# Tuning a nanobody against a bacterial DUF924 protein

The nanobody covers a largely helical surface of its target, a bacterial DUF924 domain-containing protein. The site combines a tyrosine flanked by small residues, an acidic patch, and helices bearing both hydrophobic and basic side chains.

Target: MADPVEVLDFWLGEVGPAGWYAGGDELDAEVRQRFAEAWQAALGGGLEHWVEGTVATLAYIVLTDQMPRNMFRGTAEAFASDPLALAAARAALAAGWDMNAPEPERQFFYMPFEHSENAEDQALAVQLMTERLASDPEMALHARAHQAIIARFGRFPSRNDALGRETTPDEAVFLAEGGYGAVVRSLGG

Starting nanobody: EVQLVESGGGLVQAGGSLRLFCAASGFTLGDYFMAWLRQAPGKRREWVALISTRGKTYYADSVKDRFTISRDNAKNTVSLQMNSLKPEDTAIYFCARAEDGAIDLWGQGTQVTVSS

In silico complex, binder last:
């Protein structure tokens, strides 16, 4: 089973921005092959001891927030460990562990808030991305785009099919007219 | 119907240059991260270059300083300028759109062949 160093060596060293922002089927398959067992252990409560210090907590958040989106793209499992990632991110903020990580990897401490369908978490994500990722202002733009969607719908309509949620007429129009990309453009893109 | 169509591929001698184009229809290309990937015969598809919604660019180490990704919002195109081409650059080159960290739209590809 993978350990925290293996998770970070892969995600930060092998994958990098190309896979973070434009991942594909081959990356998804490799993530499943290498990390599905560790993810299942985390989902079952077996990896809570990783949530201590900057390195292991970052690995836990990557494993529970990022990697399921690769492993289970298009299904409810992609989001199943989001509550675990969010709790670890809150612990990291409370302890100050996020600030020990450099940009760009610091961003992953804040992604669970950006992924939350809760408006207060969204506001926190925008604040953190703006204040603590100053070297890349585009991060704050994307956080504001996520926030705008939650402010409008209370949830991410792009997840509806995966989660078996009925898409409302307003959400259907939103998705048909460009969805997330249109929001980014309206905010200054 | 959304789609991406690549063009500009062909045969070129080592050391030469080639410019690839990718035209988007059915959506505004500048709203998305856009990427070029390539696949040589018998190999996995690998990323080559990426451009963010704000124009920040990223390159694979193997092409850094030789290739340039750029975007023309007026024409709704992204392009890849390839200089100092090597036989190892021989591949089918794909344009791709990414949203939320994942590629969700692919072009059909354009062949680039670099002869020694």
């Amino acid at each position: 089973m993978a350990d925290p160093v293996e998770v970070l060596d892969f995600w930060l060293g092998e994958v990098g921005p190309a896979g973070w922002y434009a991942g594909g089927d081959e990356l998804d398959a490799e993530v499943r092959q290498r990390f599905a067992e560790a993810w299942q252990a985390a989902l079952g409560g077996g990896l809570e001891h990783w949530v201590e210090g900057t390195v292991a907590t970052l690995a836990y958040i990557v494993l529970t927030d990022q990697m399921p989106r690769n492993m289970f793209r298009g299904t409810a499992e992609a989001f199943a460990s989001d509550p675990l990632a969010l709790a670890a991110a809150r612990a990291a903020l409370a302890a100050g562990w996020d600030m020990n990580a450099p940009e760009p990897e610091r961003q992953f401490f804040y992604m669970p808030f950006e992924h939350s369908e809760n408006a207060e978490d969204q506001a926190l994500a925008v604040q953190l991305m703006t204040e603590r990722l100053a070297s890349d202002p585009e991060m704050a733009l994307h956080a504001r785009a996520h926030q705008a969607i939650i402010a409008r719908f209370g949830r991410f309509p792009s997840r509806n099919d995966a989660l078996g949620r009925e898409t409302t007429p307003d959400e259907a129009v939103f998705l048909a007219e460009g969805g997330y990309g249109a929001v980014v453009r309206s905010l200054g893109g | 119907e959304v789609q991406l169509v690549e063009s500009g591929g062909g045969l070129v001698q080592a050391g030469g240059s080639l410019r690839l184009f990718c035209a988007a229809s059915g959506f505004t290309l500048g709203d998305y991260f856009m990427a070029w990937l390539r696949q040589a015969p018998g190999k996995r598809r690998e990323w080559v270059a990426l451009i963010s919604t704000r124009g920040k660019t990223y390159y694979a180490d193997s092409v850094k300083d030789r290739f340039t990704i750029s975007r023309d919002n007026a024409k709704n195109t992204v392009s890849l300028q390839m200089n100092s081409l090597k036989p190892e650059d021989t591949a089918i080159y794909f344009c791709a759109r990414a949203e939320d960290g994942a590629i969700d739209l692919w072009g059909q590809g354009t062949q680039v062949t670099v002869s020694s």

Nothing here is measured experimentally: structures and binding effects alike are computational predictions. Numbering is sequential along each chain, without an antibody scheme, and residues belong to the binder unless marked as the target's. Each mutant is made from and compared with the reference, the best design so far.

## Asp31Asn

Q: Is binding to the target enhanced by Asp31Asn?

A: No, predicted binding is diminished. In CDR1, Asp31 rests against target Gly181 and forms a salt bridge with target Arg185. Losing the charge may matter, but the mutant cannot be placed reliably enough to tell.

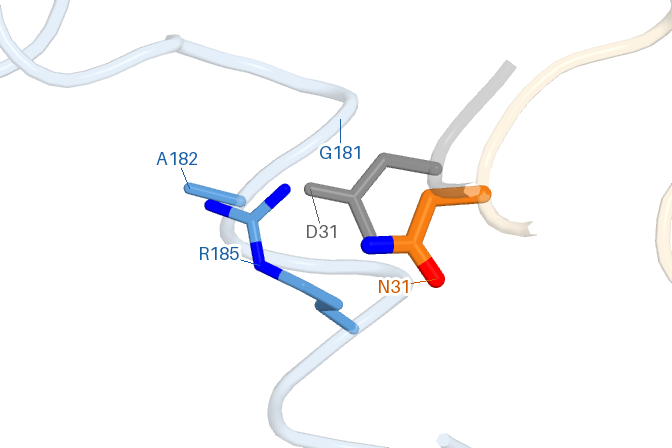
Asp31Asn near target Gly181, Ala182 and Arg185, with the old side chain gray, the new one orange and target residues blue. Throughout, dashed lines are the polar contacts of just the one model drawn; the discussion ignores those that don't recur across predictions.

## Arg54Lys

Q: After Arg54Lys, does the nanobody bind more or less avidly?

A: Far less avidly, the prediction suggests. In CDR2, Arg54 touches target Glu138 and Leu141 and hydrogen-bonds to the backbone of target Gly188. The shorter lysine might miss that bond, though its modelled complex is uncertain.

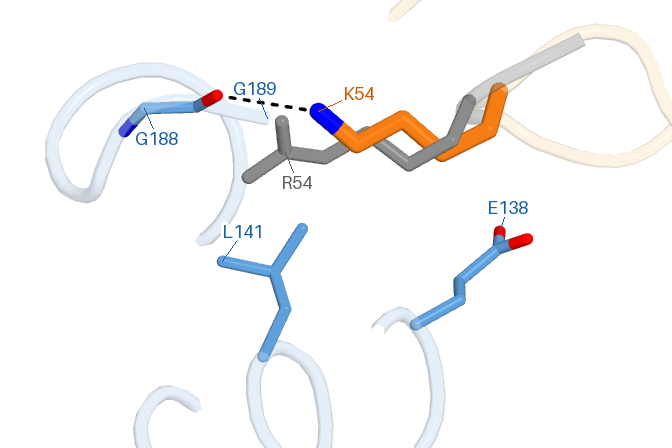
Arg54Lys near target Glu138, Leu141 and Gly188.

## Thr53Ile

Q: Could you help me understand how Thr53Ile affects recognition of the target?

A: Predicted recognition improves, and this mutant becomes the reference. Threonine hydrogen-bonds to target Glu138 and His142, whereas isoleucine nestles against target Gly181, Val184 and Arg185. Nonpolar packing on this helix apparently outweighs the lost bonds.

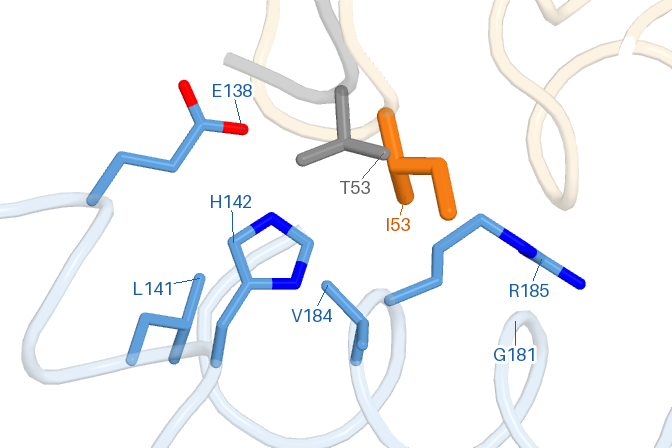
Thr53Ile near target Glu138, His142, Gly181, Val184 and Arg185.

## Arg54Leu

Q: Does Arg54Leu enhance binding?

A: Yes, modelled binding is enhanced, and the substitution is kept. Leucine gives up arginine's hydrogen bonds but still meets target Glu138 and Leu141, and adds target Val184. It probably extends the hydrophobic patch begun by Ile53.

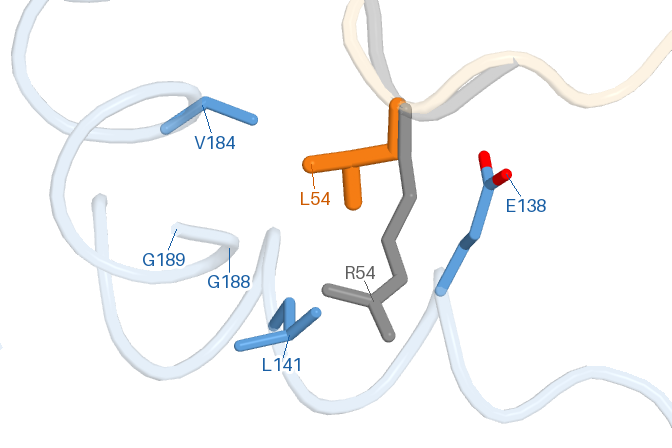
Arg54Leu near target Glu138, Leu141 and Val184.

## Ile53Tyr

Q: With Ile53Tyr, is the target bound more or less avidly?

A: Less avidly, as computed. Tyrosine keeps target Val184 and reaches target His142, but leaves target Gly181 and Arg185. Phe33 also loses its contact with target His142, suggesting that the new ring crowds its neighbours.

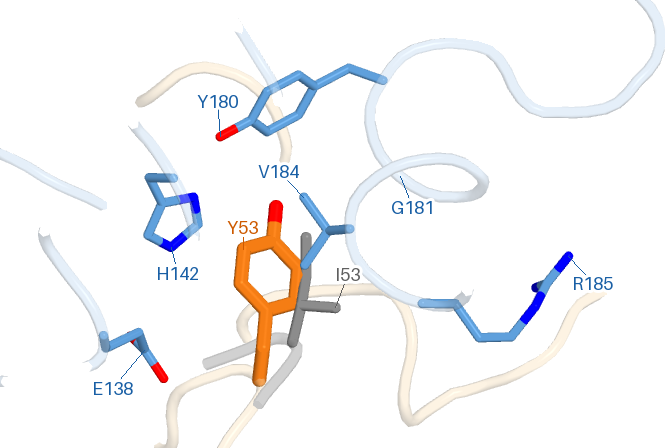
Ile53Tyr near target His142, Gly181, Val184 and Arg185.

## Gly30Arg

Q: What does Gly30Arg do to recognition?

A: Recognition is predicted to suffer. Gly30 in CDR1 only grazes target Arg185, and arginine finds no lasting partner. Ile53 loses target Arg185 and Leu54 loses target Val184, perhaps because a bulky positive group unsettles this basic corner.

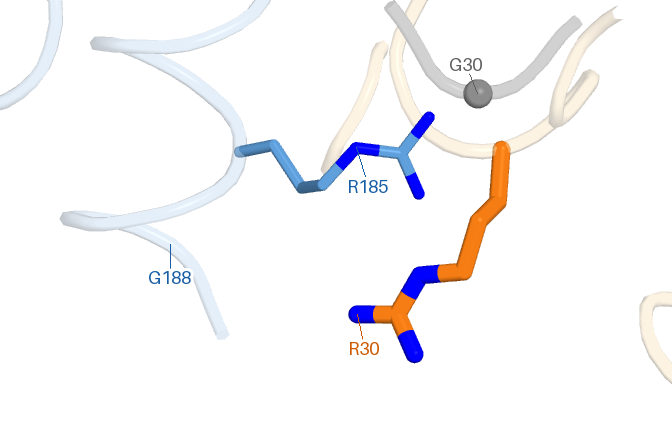
Gly30Arg near target Arg185 and Gly188.

## Gly30Asn

Q: Is binding enhanced in the Gly30Asn mutant?

A: No, it is diminished in the model. Asparagine meets target Arg185 more fully than glycine does, while Lys56 loses its packing against target Glu138. These contacts explain little; glycine's backbone freedom may be what counts.

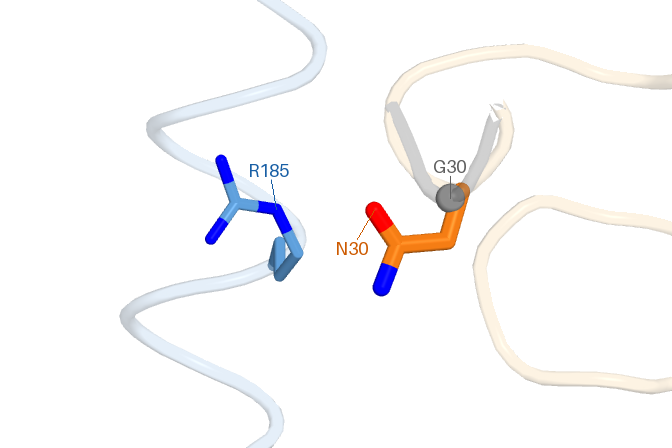
Gly30Asn near target Arg185.

## Ser52Phe + Tyr58Phe + Gly101Tyr

Q: After Ser52Phe + Tyr58Phe + Gly101Tyr, is binding more or less avid?

A: Much less avid, by prediction. Ser52 loses its hydrogen bond to target Glu138, and Gly101 in CDR3 its backbone bond to target Gly23. Both replacement rings lean on target Tyr21, which residue 58 no longer touches. Trading hydrogen bonds for bulk looks costly, although no substitution is isolated.

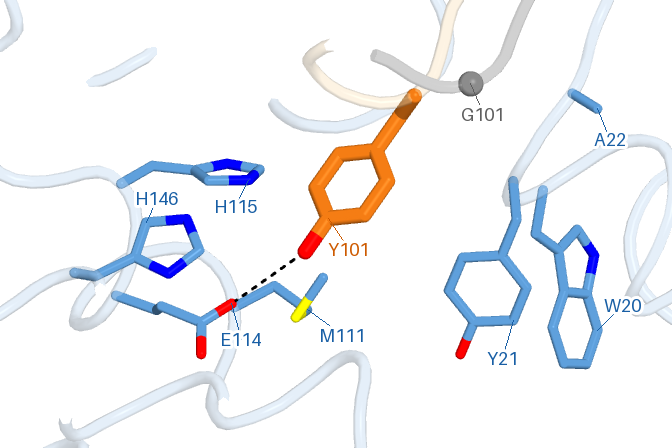
Gly101Tyr near target Trp20, Tyr21 and Ala22.

## Ile103Pro

Q: How does Ile103Pro affect recognition?

A: Computed recognition suffers badly. Ile103 in CDR3 touches target Ala22 and pairs backbone to backbone with target Gly23. Proline lies against target Gly23 and Gly24 without that bond, plausibly because it has no amide hydrogen to donate.

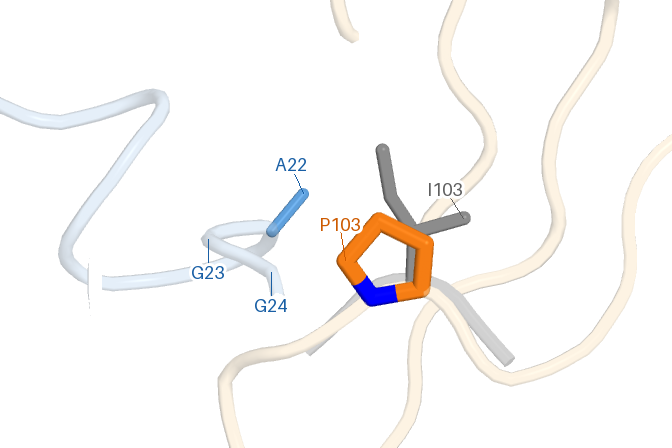
Ile103Pro near target Ala22, Gly23 and Gly24.

## Asp100Arg

Q: Is binding enhanced by Asp100Arg?

A: No, predicted binding is greatly diminished. The backbone of Asp100 in CDR3 hydrogen-bonds to target Arg73. Another arginine nearby could be repelled, but the mutant has no dependable structure to confirm this.

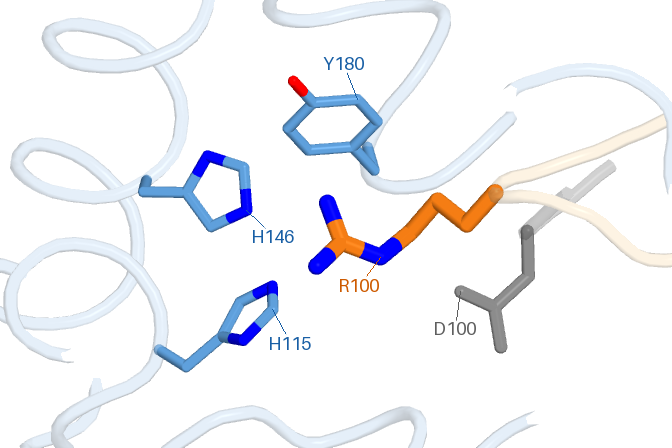
Asp100Arg near target His115, His146 and Tyr180.

## Tyr58Met

Q: Does the Tyr58Met mutant bind more or less avidly?

A: Less avidly, it seems from the model. Both side chains contact target Pro17 and Tyr21, though a flat ring may fit them better than a flexible chain. Nearby in CDR2, Lys56 loses its backbone hydrogen bond to target Glu138.

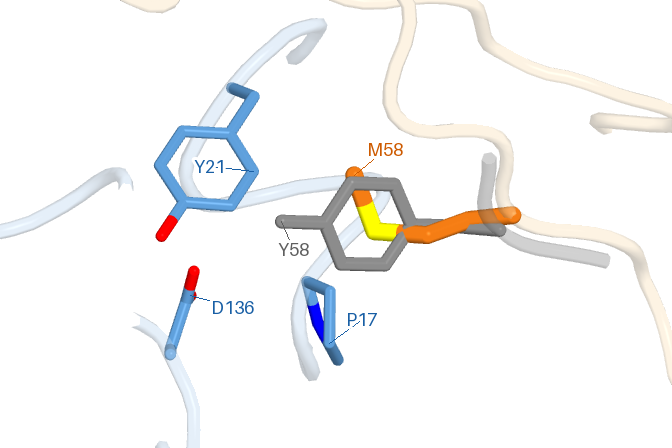
Tyr58Met near target Pro17, Tyr21 and Asp136.

## Ala35Ser + Leu50Thr + Tyr58Asp

Q: Can you explain the effect of Ala35Ser + Leu50Thr + Tyr58Asp on recognition?

A: Predicted recognition suffers severely. Residue 35 still just brushes target Ala22, but residues 50 and 58 both let go of target Tyr21, and Asp58 scarcely reaches target Pro17. Together, the smaller polar side chains probably uncover a hydrophobic surface.

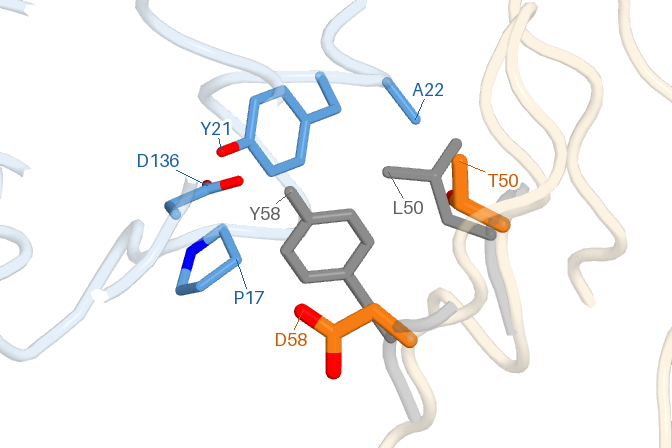
Tyr58Asp and Leu50Thr near target Pro17, Tyr21 and Ala22.

## Asp31Asn + Met34Val + Asp100Glu

Q: Does Asp31Asn + Met34Val + Asp100Glu enhance binding?

A: Yes, computed binding is enhanced, and all three enter the reference. Asn31 stays against target Gly181 and Ala182 without the salt bridge, and residue 34 has no stable target contact in either form. Glu100 exchanges a backbone bond to target Arg73 for a hydrogen bond to target Ser158. Its longer reach may help, but the credit cannot be assigned, and Asp31Asn alone is unfavorable in the starting design.

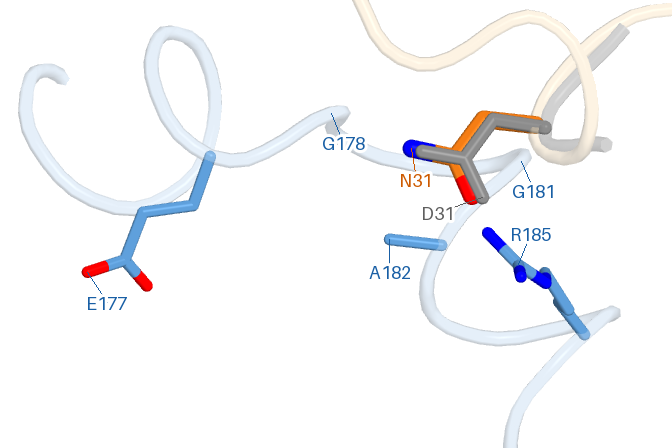
Asp31Asn near target Gly181, Ala182 and Arg185.

## Leu54Ile + Gly55Asp + Tyr58Val

Q: After Leu54Ile + Gly55Asp + Tyr58Val, is the target held more or less avidly?

A: Far less avidly, as modelled. Residue 54 loses target Val184, residue 55 its faint touch on target Glu138, and residue 58 both target Pro17 and Tyr21. Thinner packing across CDR2 is a likely cause.

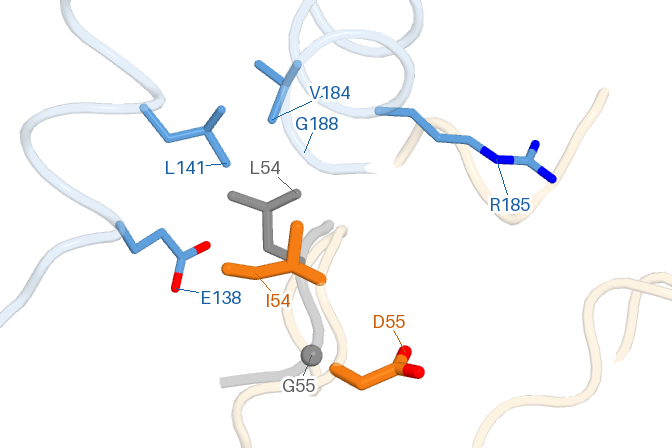
Leu54Ile and Gly55Asp near target Glu138, Leu141 and Val184.

## Ala98Ile

Q: What happens to recognition with Ala98Ile?

A: It is expected to suffer greatly. Either side chain at this CDR3 position touches target Ala22, but in the mutant Ile103 no longer does. The space may only accommodate something small.

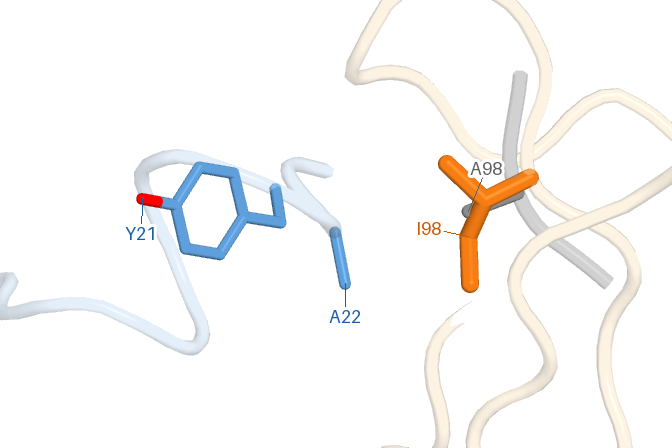
Ala98Ile near target Tyr21 and Ala22.

## Gly30Tyr + Asn31Phe + Lys56Asn

Q: Is binding enhanced by Gly30Tyr + Asn31Phe + Lys56Asn?

A: No, predicted binding is sharply diminished. The rings add contacts with target Gly178 and Arg185, and Asn56 hydrogen-bonds to target Glu138. However, the salt bridge from Lys56 to target Asp136 disappears, as do the bonds from Glu100 and Gly101 to target Ser158 and Gly23. The added packing apparently cannot compensate.

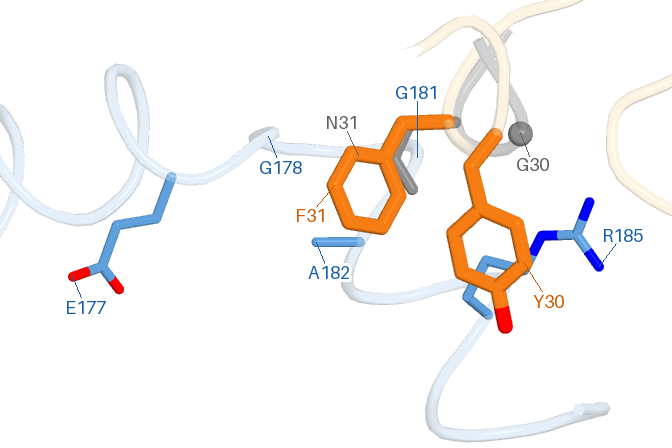
Asn31Phe and Gly30Tyr near target Gly178, Gly181, Ala182 and Arg185.

## Gly30Asp + Glu100Ser + Gly101His

Q: Does Gly30Asp + Glu100Ser + Gly101His make binding more or less avid?

A: Much less avid, in the computation. Asp30 gains a salt bridge with target Arg185, and His101 meets target Tyr21 while keeping its backbone bond. Ser100 loses the bond to target Ser158. That loss or the replacement of two glycines may be responsible; the contacts do not settle it.

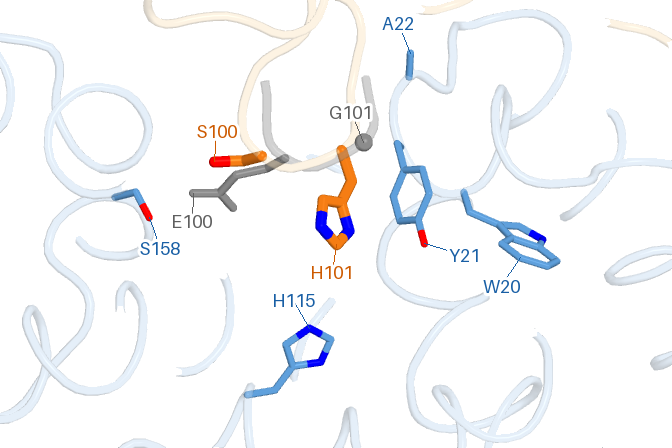
Gly101His and Glu100Ser near target Tyr21 and Ser158.

## Lys56Ile

Q: I wonder, how does Lys56Ile change recognition?

A: Modelled recognition suffers. Isoleucine rests on target Glu138 but lacks lysine's backbone bond to it and the salt bridge with target Asp136. This acidic patch seems to prefer a positive partner.

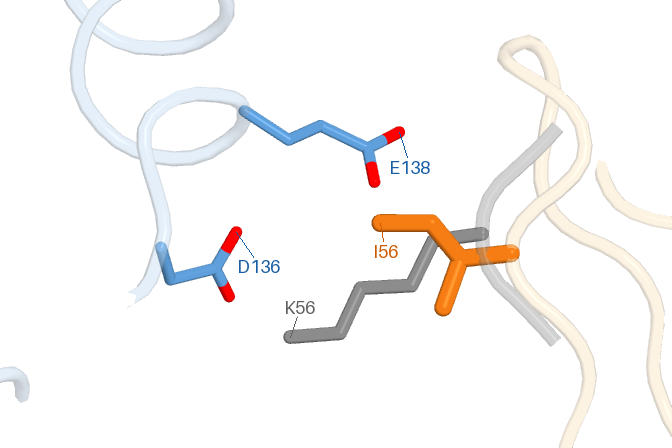
Lys56Ile near target Asp136 and Glu138.

## What this target wants

The best design carries Asp31Asn + Met34Val + Thr53Ile + Arg54Leu + Asp100Glu. It is predicted to bind far better than the start, with a confidently modelled interface.

Final nanobody: EVQLVESGGGLVQAGGSLRLFCAASGFTLGNYFVAWLRQAPGKRREWVALISILGKTYYADSVKDRFTISRDNAKNTVSLQMNSLKPEDTAIYFCARAEEGAIDLWGQGTQVTVSS

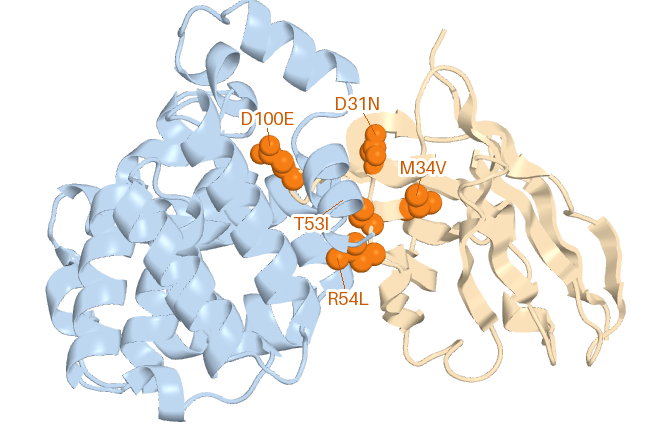
The final complex, with the target pale blue, the binder pale orange and side chains that differ from the start as orange spheres.

In CDR2, the predictions favor medium-sized aliphatic side chains, Ile53 and Leu54, around target Val184. Beside them, they favor polar partners for the acidic patch: Ser52 for target Glu138 and a positive Lys56 for target Asp136. Target Tyr21 is best kept covered by Phe33, Leu50 and the aromatic Tyr58.

In CDR3, they favor a small Ala98 and intact backbone bonds from Gly101 and Ile103 to target Gly23. Position 100 is acidic in every improved design.

The predictions discourage replacing Gly30, or introducing tyrosine at 53, lysine at 54, bulk at 98, arginine at 100 or proline at 103. Judge any new contact together with what its neighbours lose.